The target is a glutaredoxin domain-containing protein from unclassified Candidatus Bathyarchaeota, with the sequence: MKVTVYSLPDCPKCDKIKEYLKKRGVEFEARWFDTEAQTGFIMMNMFGNPPILTAGSAVRPSEEMFEGYTLKEDKVEEVLGSG

The starting design is a 94-residue minibinder: GVSKAQKKVVREAVEELIKKGELSEEEFSVKNITEDEYKKLAFFIKWQIDLGNAPATVDKNGNIIFEKSSPAFYIALRLLKRLIERIIEFRRQQ

The site combines a helical face of the target (Thr35, Gln38, Thr39, Ile42 and Met43) with loop residues Leu8, Phe33 and Asn45 to Asn49. Binder helix 2 reaches both parts through Lys39, Lys40, Phe43, Phe44, Trp47, Gln48 and Leu51. Binder helix 3 meets the helical part through Leu79, Arg82, Leu83, Arg86, Ile87 and Phe90.

All structures and binding effects described here are computed predictions, not measurements. Each mutant is made from and compared with the template, the best design so far, which is initially the starting design. Residues belong to the binder unless marked as the target's.

Lys40Phe + Trp47Phe is predicted to destabilize the complex severely. In the template, Lys40 hydrogen-bonds to target Asn45, while Trp47 lies against target Phe33, Gln38 and Ile42 and hydrogen-bonds to target Asn49. A phenylalanine side chain can make neither bond. This may contribute, but the mutant cannot be placed reliably on the target, so its contacts are unknown.

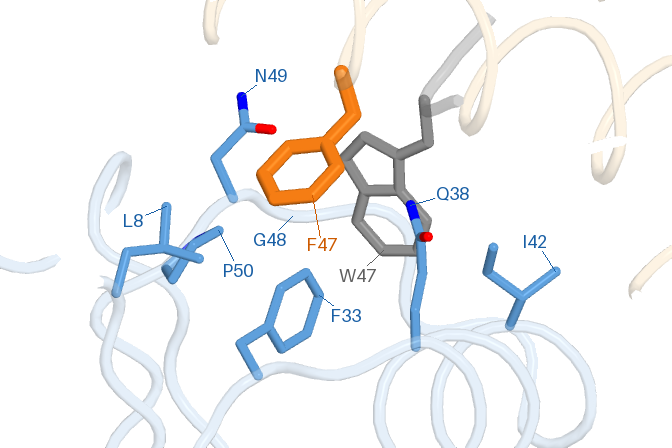
Trp47Phe near target Phe33, Gln38, Ile42 and Asn49, with the old side chain in gray, the new one in orange and target residues in blue. Dashes in these pictures mark polar contacts in a single prediction; the text follows the consensus of the predictions, so the two can differ.

With Phe43Leu + Phe44Gln, the modelled interface deteriorates sharply. The template's two rings cover nonpolar surface, Phe43 on target Phe47 and Phe44 on target Thr39 and Ile42. The mutant has no dependable binding geometry, perhaps because a smaller aliphatic group and a polar amide together cover this patch poorly.

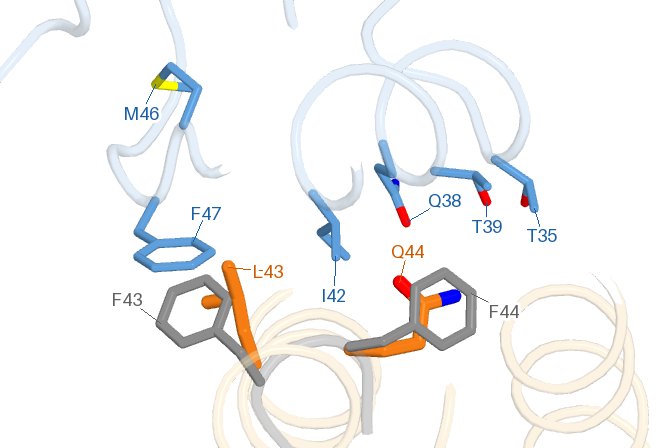
Phe43Leu + Phe44Gln with target Thr39, Ile42 and Phe47.

Lys39Gln + Leu83Glu is a far poorer predicted binder. Lys39 normally rests against target Phe47, and Leu83 sits among target Thr39, Ile42 and Met43. No trustworthy arrangement of the chains emerges. The cost of burying a carboxylate beside isoleucine and methionine is a plausible cause, although it cannot be separated from the change at position 39.

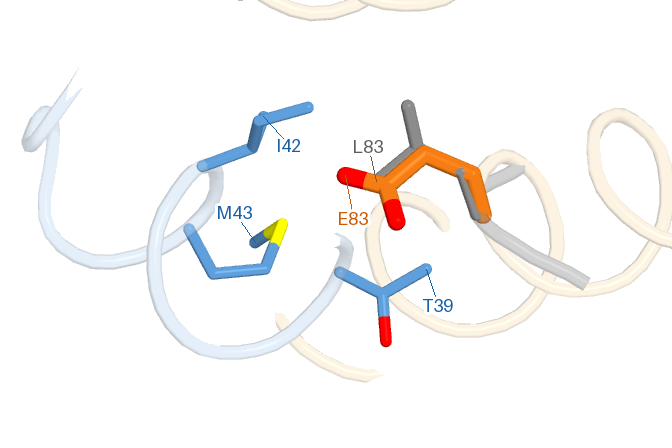
Leu83Glu, laid onto the template's pose, beside target Thr39, Ile42 and Met43.

Leu51Val + Ile87Trp strongly destabilizes the predicted complex. Leu51 reaches target Leu8 in the template, and Ile87 touches target Met43. Valine is shorter than leucine and less suited to a helix, while tryptophan may crowd the methionine, but the mutant's position is too uncertain to check either idea.

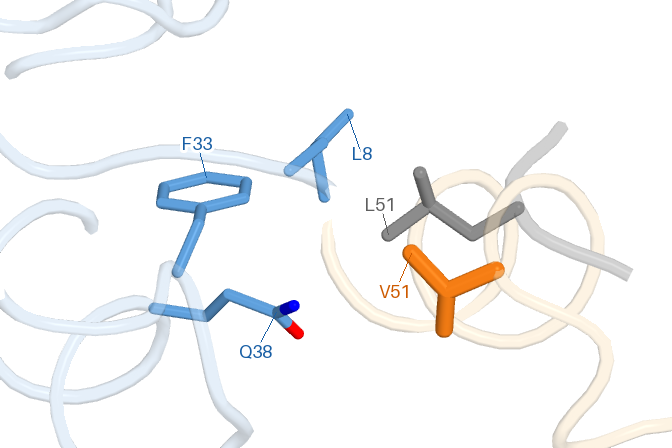
Leu51Val with target Leu8, Phe33 and Gln38.

Leu83Phe + Arg86Lys is predicted to stabilize the complex and becomes the template. Phe83 presents a larger surface to the leucine's partners, target Thr39, Ile42 and Met43. Lys86 stays against target Thr39 but lacks the arginine's hydrogen bond to it and no longer reaches target Met43. On helix 2, Trp47 gains contact with target Phe47. Improved nonpolar fit may outweigh the lost bond, though neither mutation can be credited alone.

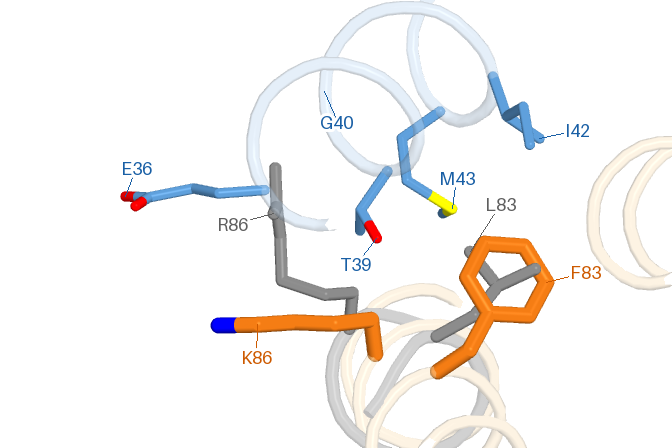
Leu83Phe + Arg86Lys beside target Thr39, Ile42 and Met43.

Gln48His + Lys86Phe makes the modelled interface much worse. It removes the amide that hydrogen-bonds to target Gln38 and replaces the flexible, charged side chain beside target Thr39 with a rigid ring. Either change could disturb the fit against these polar residues, and the prediction offers no credible bound structure to distinguish them.

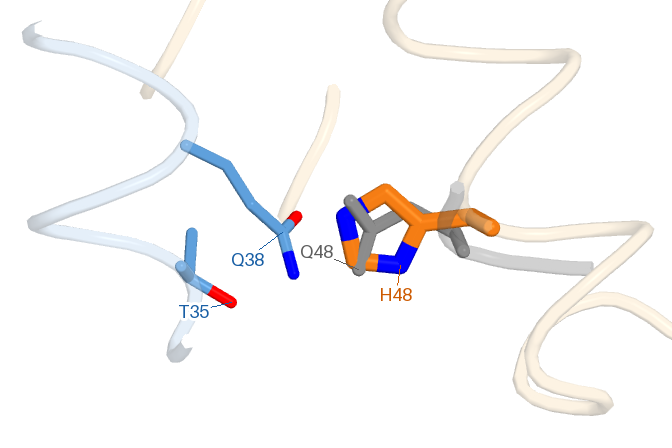
Gln48His with target Thr35 and Gln38.

For Trp47Val + Gln48Tyr, the prediction is a large destabilization. Trp47 spans target Phe33, Gln38, Ile42 and Phe47 in this template, a surface too broad for valine, which also cannot bond to target Asn49. Tyrosine may not reproduce the bond from Gln48 to target Gln38. These inferences rest on the template, since the mutant's docking remains unresolved.

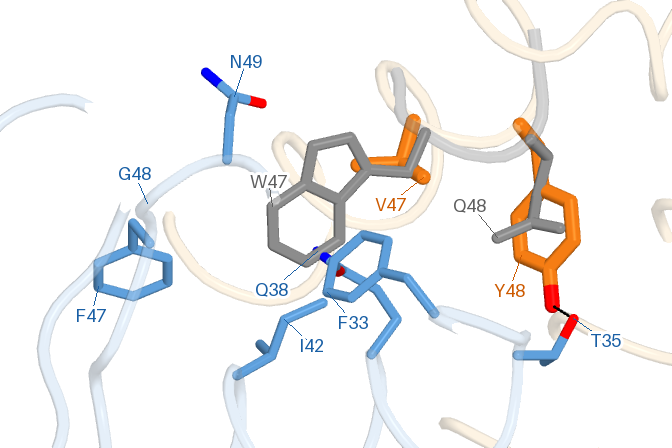
Trp47Val + Gln48Tyr among target Phe33, Gln38, Ile42, Phe47 and Asn49.

Lys40Met + Leu51Phe leaves predicted binding essentially unchanged, and the template is retained. Met40 keeps the lysine's contacts with target Ile42 and Met43 but loses target Phe47 and the hydrogen bond to target Asn45. Phe51 extends beyond target Leu8 to target Phe33 and Pro50. A loss and a gain may cancel, or both mutations may be nearly neutral.

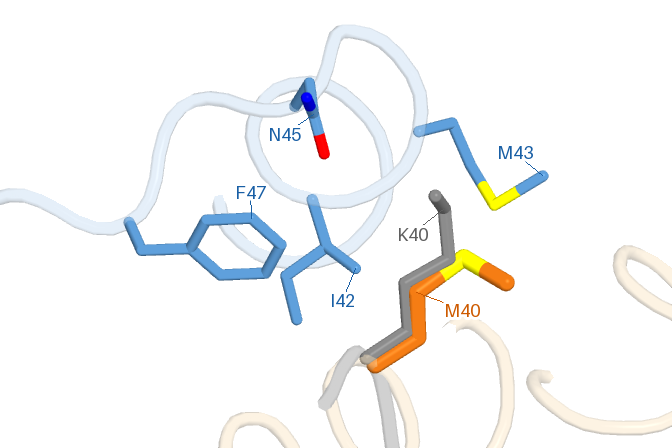
Lys40Met with target Ile42, Met43, Asn45 and Phe47.

With Leu79Ser + Phe83Pro, the modelled interface improves, and both mutations are carried forward. Contacts at the mutated positions do not explain this. Ser79, like the leucine, only grazes target Thr35, and Pro83 loses target Met43 while keeping faint contact with target Thr39 and Ile42. Elsewhere, Phe44 gains target Gln38, and Arg82 meets target Thr39 and forms a salt bridge with target Glu36. Proline tends to distort helices, so helix 3 may settle differently against the target.

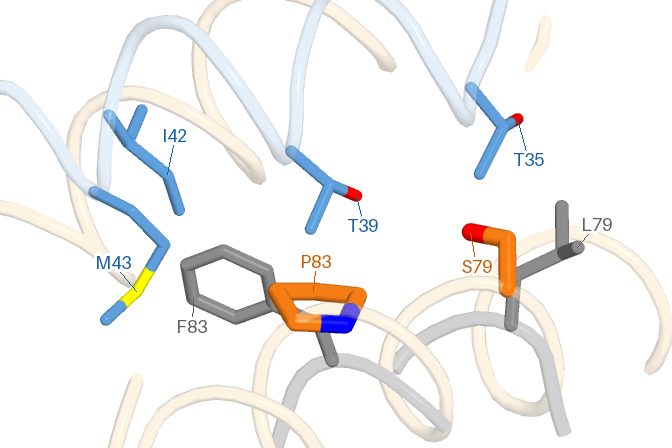
Leu79Ser + Phe83Pro beside target Thr35, Thr39, Ile42 and Met43.

Lys39Arg + Pro83Asn is a poorer predicted binder. Arg39 retains the contact with target Phe47, and Asn83 engages target Thr39 and Ile42 more closely than proline, hydrogen-bonding to the threonine. However, Phe44 loses target Ile42, and Arg82 loses both its salt bridge and its contact with target Thr39. The new bond appears insufficient to make this pair favorable.

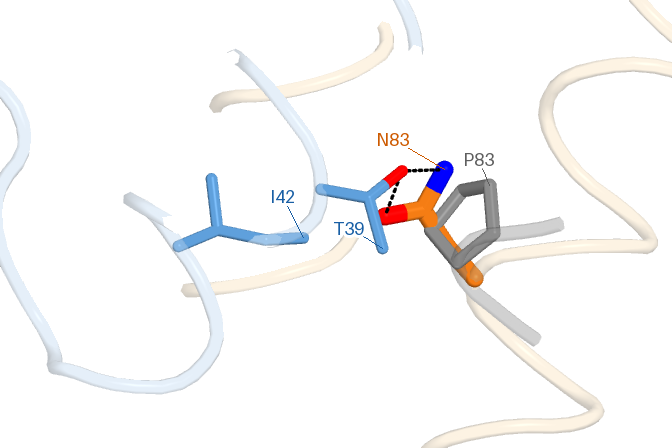
Pro83Asn with target Thr39 and Ile42.

Lys46Leu + Gln48His is expected to destabilize the complex greatly. On helix 2, Lys46 only brushes target Asn49, and leucine makes no consistent target contact there. His48 keeps a marginal contact with target Gln38 in place of the glutamine's hydrogen bond. Every mutant that replaces Gln48 fares much worse, suggesting that this bond matters, although each carries a second mutation.

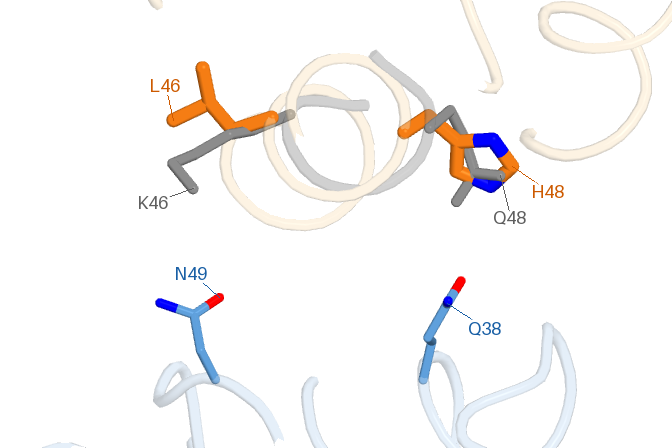
Lys46Leu + Gln48His near target Gln38 and Asn49.

Lys40Arg + Phe43Met is about as good a predicted binder as the template and is not adopted. Arg40 preserves the lysine's contacts, including hydrogen bonds to target Asn45 and the backbone of target Ile42, and adds one to the backbone of target Met43. The binder's new methionine meets target Phe47 as the ring did. Both replacements seem to fill the existing roles, with no evident net benefit from the extra bond.

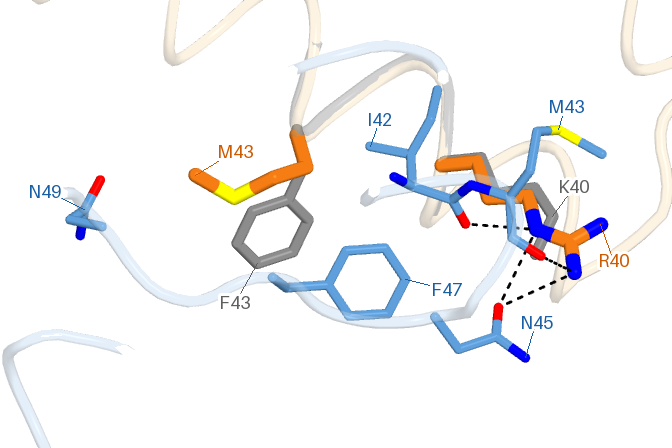
Lys40Arg + Phe43Met with target Ile42, Met43, Asn45 and Phe47.

Phe43Gln + Pro83His yields a better predicted binder, which takes over as the template. Gln43 keeps target Phe47 and also reaches target Ile42. His83 lies against target Thr39 and Ile42 and hydrogen-bonds to the threonine. Leu51 gains target Phe33, whereas Lys40 loses target Phe47 and Arg82 loses target Glu36 and Thr39. A polar ring plausibly suits the adjoining hydroxyl and hydrocarbon surfaces, but Asn83 bonds to the same threonine in a poorer mutant, so the gain may depend on histidine's shape or on Gln43.

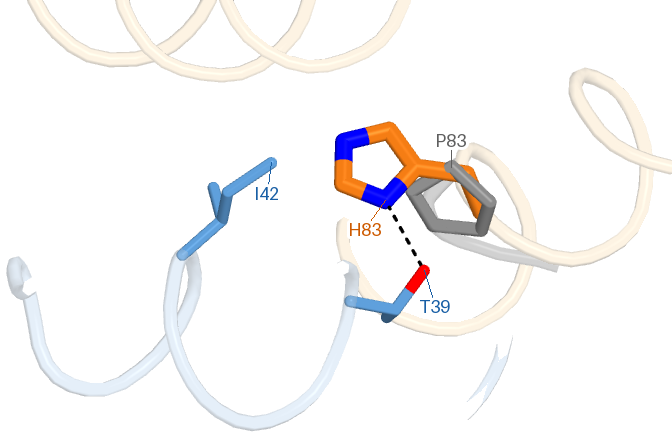
Pro83His beside target Thr39 and Ile42.

With Leu51Met + His83Leu, the modelled interface deteriorates. Met51 has the same partners as leucine, target Leu8 and Phe33. Leu83 keeps target Ile42 but exchanges target Thr39, and its hydrogen bond, for target Met43. Gln43 also loses target Ile42. New contacts from Lys40 to target Phe47 and from Lys86 to target Met43 apparently do not compensate.

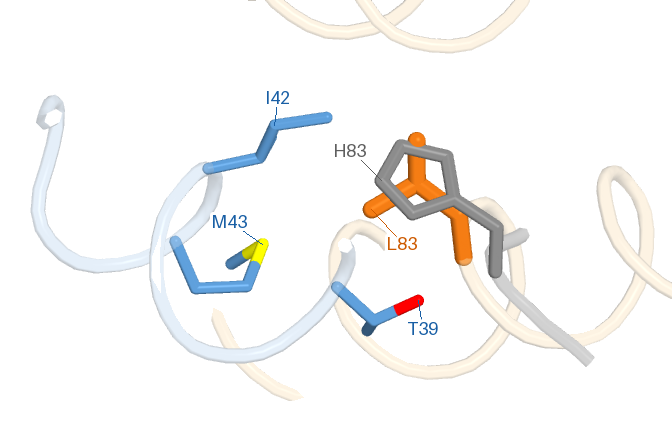
His83Leu with target Thr39, Ile42 and Met43.

Phe44Tyr + Lys86Met is a much poorer predicted binder. Direct contacts give little explanation: Tyr44 still meets target Thr35, Gln38 and Ile42, and Met86 still meets target Thr39. Indirectly, Leu51 loses target Phe33 and His83 loses its hydrogen bond. The added hydroxyl, the missing charge or both may shift the fit.

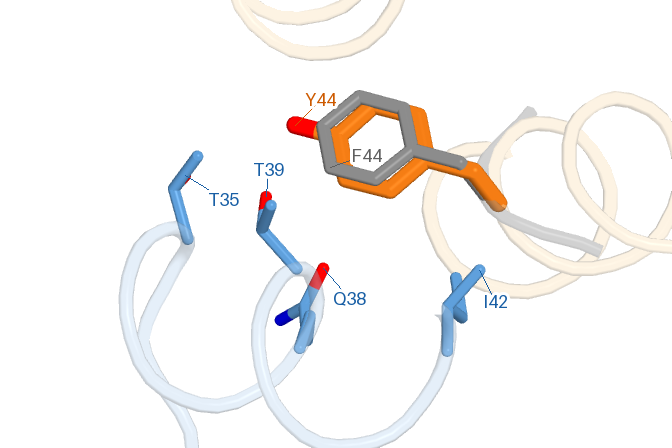
Phe44Tyr among target Thr35, Gln38, Thr39 and Ile42.

Trp47Asn + Lys86Arg severely destabilizes the modelled complex. Asn47 only skims target Gln38 and Ile42, giving up target Phe33, target Phe47 and the bond to target Asn49. Nearby, Phe44 loses target Gln38 and Leu51 loses target Phe33. Arg86 keeps target Thr39 and adds target Met43, so removal of the broad indole ring is the likelier cause, consistent with the other Trp47 mutants.

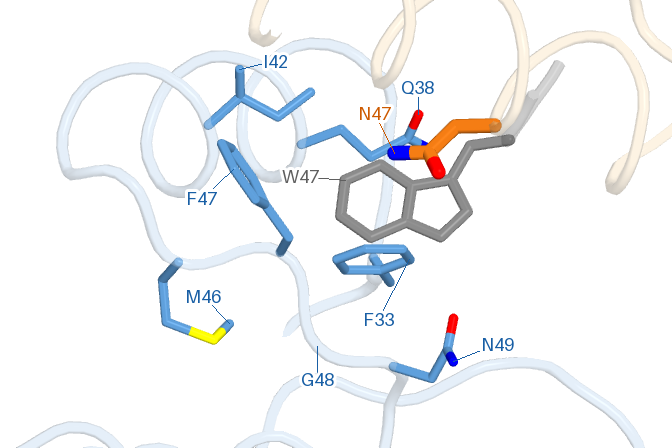
Trp47Asn with target Phe33, Gln38, Ile42, Phe47 and Asn49.

Phe44Tyr + Phe90His is predicted to destabilize the complex. Tyr44 holds target Thr35 and Ile42 but here loses target Gln38, and His90 offers target Met43 a more polar ring than before. Both Tyr44 mutants fall behind the same template, which suggests that the hydroxyl is poorly accommodated, though neither isolates it.

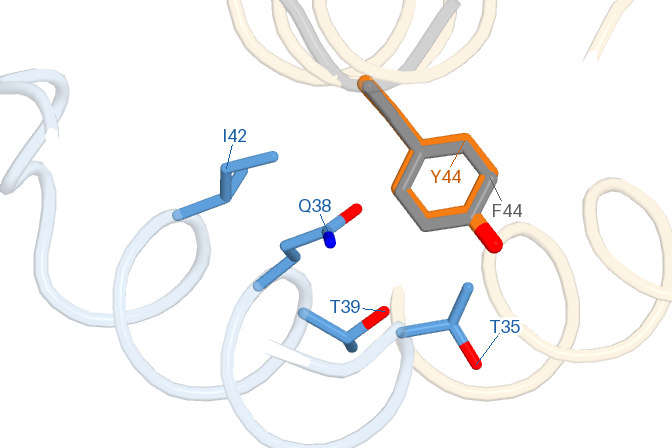
Phe44Tyr beside target Thr35, Gln38, Thr39 and Ile42.

The highest-ranked design is Phe43Gln + Leu79Ser + Leu83His + Arg86Lys, written relative to the start. It is a far better predicted binder than the starting design, and its interface is modelled with confidence. Its sequence is: GVSKAQKKVVREAVEELIKKGELSEEEFSVKNITEDEYKKLAQFIKWQIDLGNAPATVDKNGNIIFEKSSPAFYIALRSLKRHIEKIIEFRRQQ

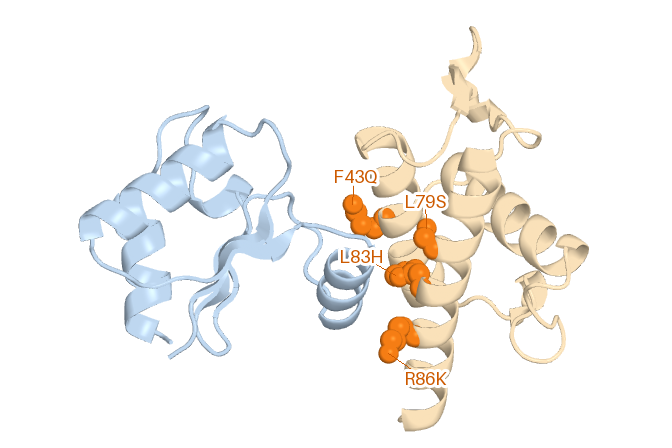
The whole final complex, with the target in pale blue, the binder in pale orange and side chains that differ from the start as orange spheres.

Because the mutations come in pairs, preferences at single positions are inferred. The predictions favor a helix 2 core of Phe44, Trp47 and Gln48: a nonpolar ring against target Thr35, Gln38 and Ile42, an indole that spans the target's helix and loops while bonding to target Asn49, and an amide that bonds to target Gln38. The surrounding positions appear more tolerant. Position 40 accepts a long side chain (lysine, arginine or methionine) across target Ile42 and Met43. Position 43 accepts glutamine, phenylalanine or methionine beside target Phe47, which Lys39 also contacts, and position 51 accepts leucine or phenylalanine at target Leu8 and Phe33.

On helix 3, the favored combination places a small Ser79 by target Thr35, a hydrogen-bonding His83 and a flexible Lys86 at target Thr39, and nonpolar Ile87 and Phe90 on target Met43. The predictions disfavor mutants that shrink Trp47, replace Gln48, add polarity at position 44, put a carboxylate at position 83, or combine a shorter residue at 51 with a bulkier one at 87.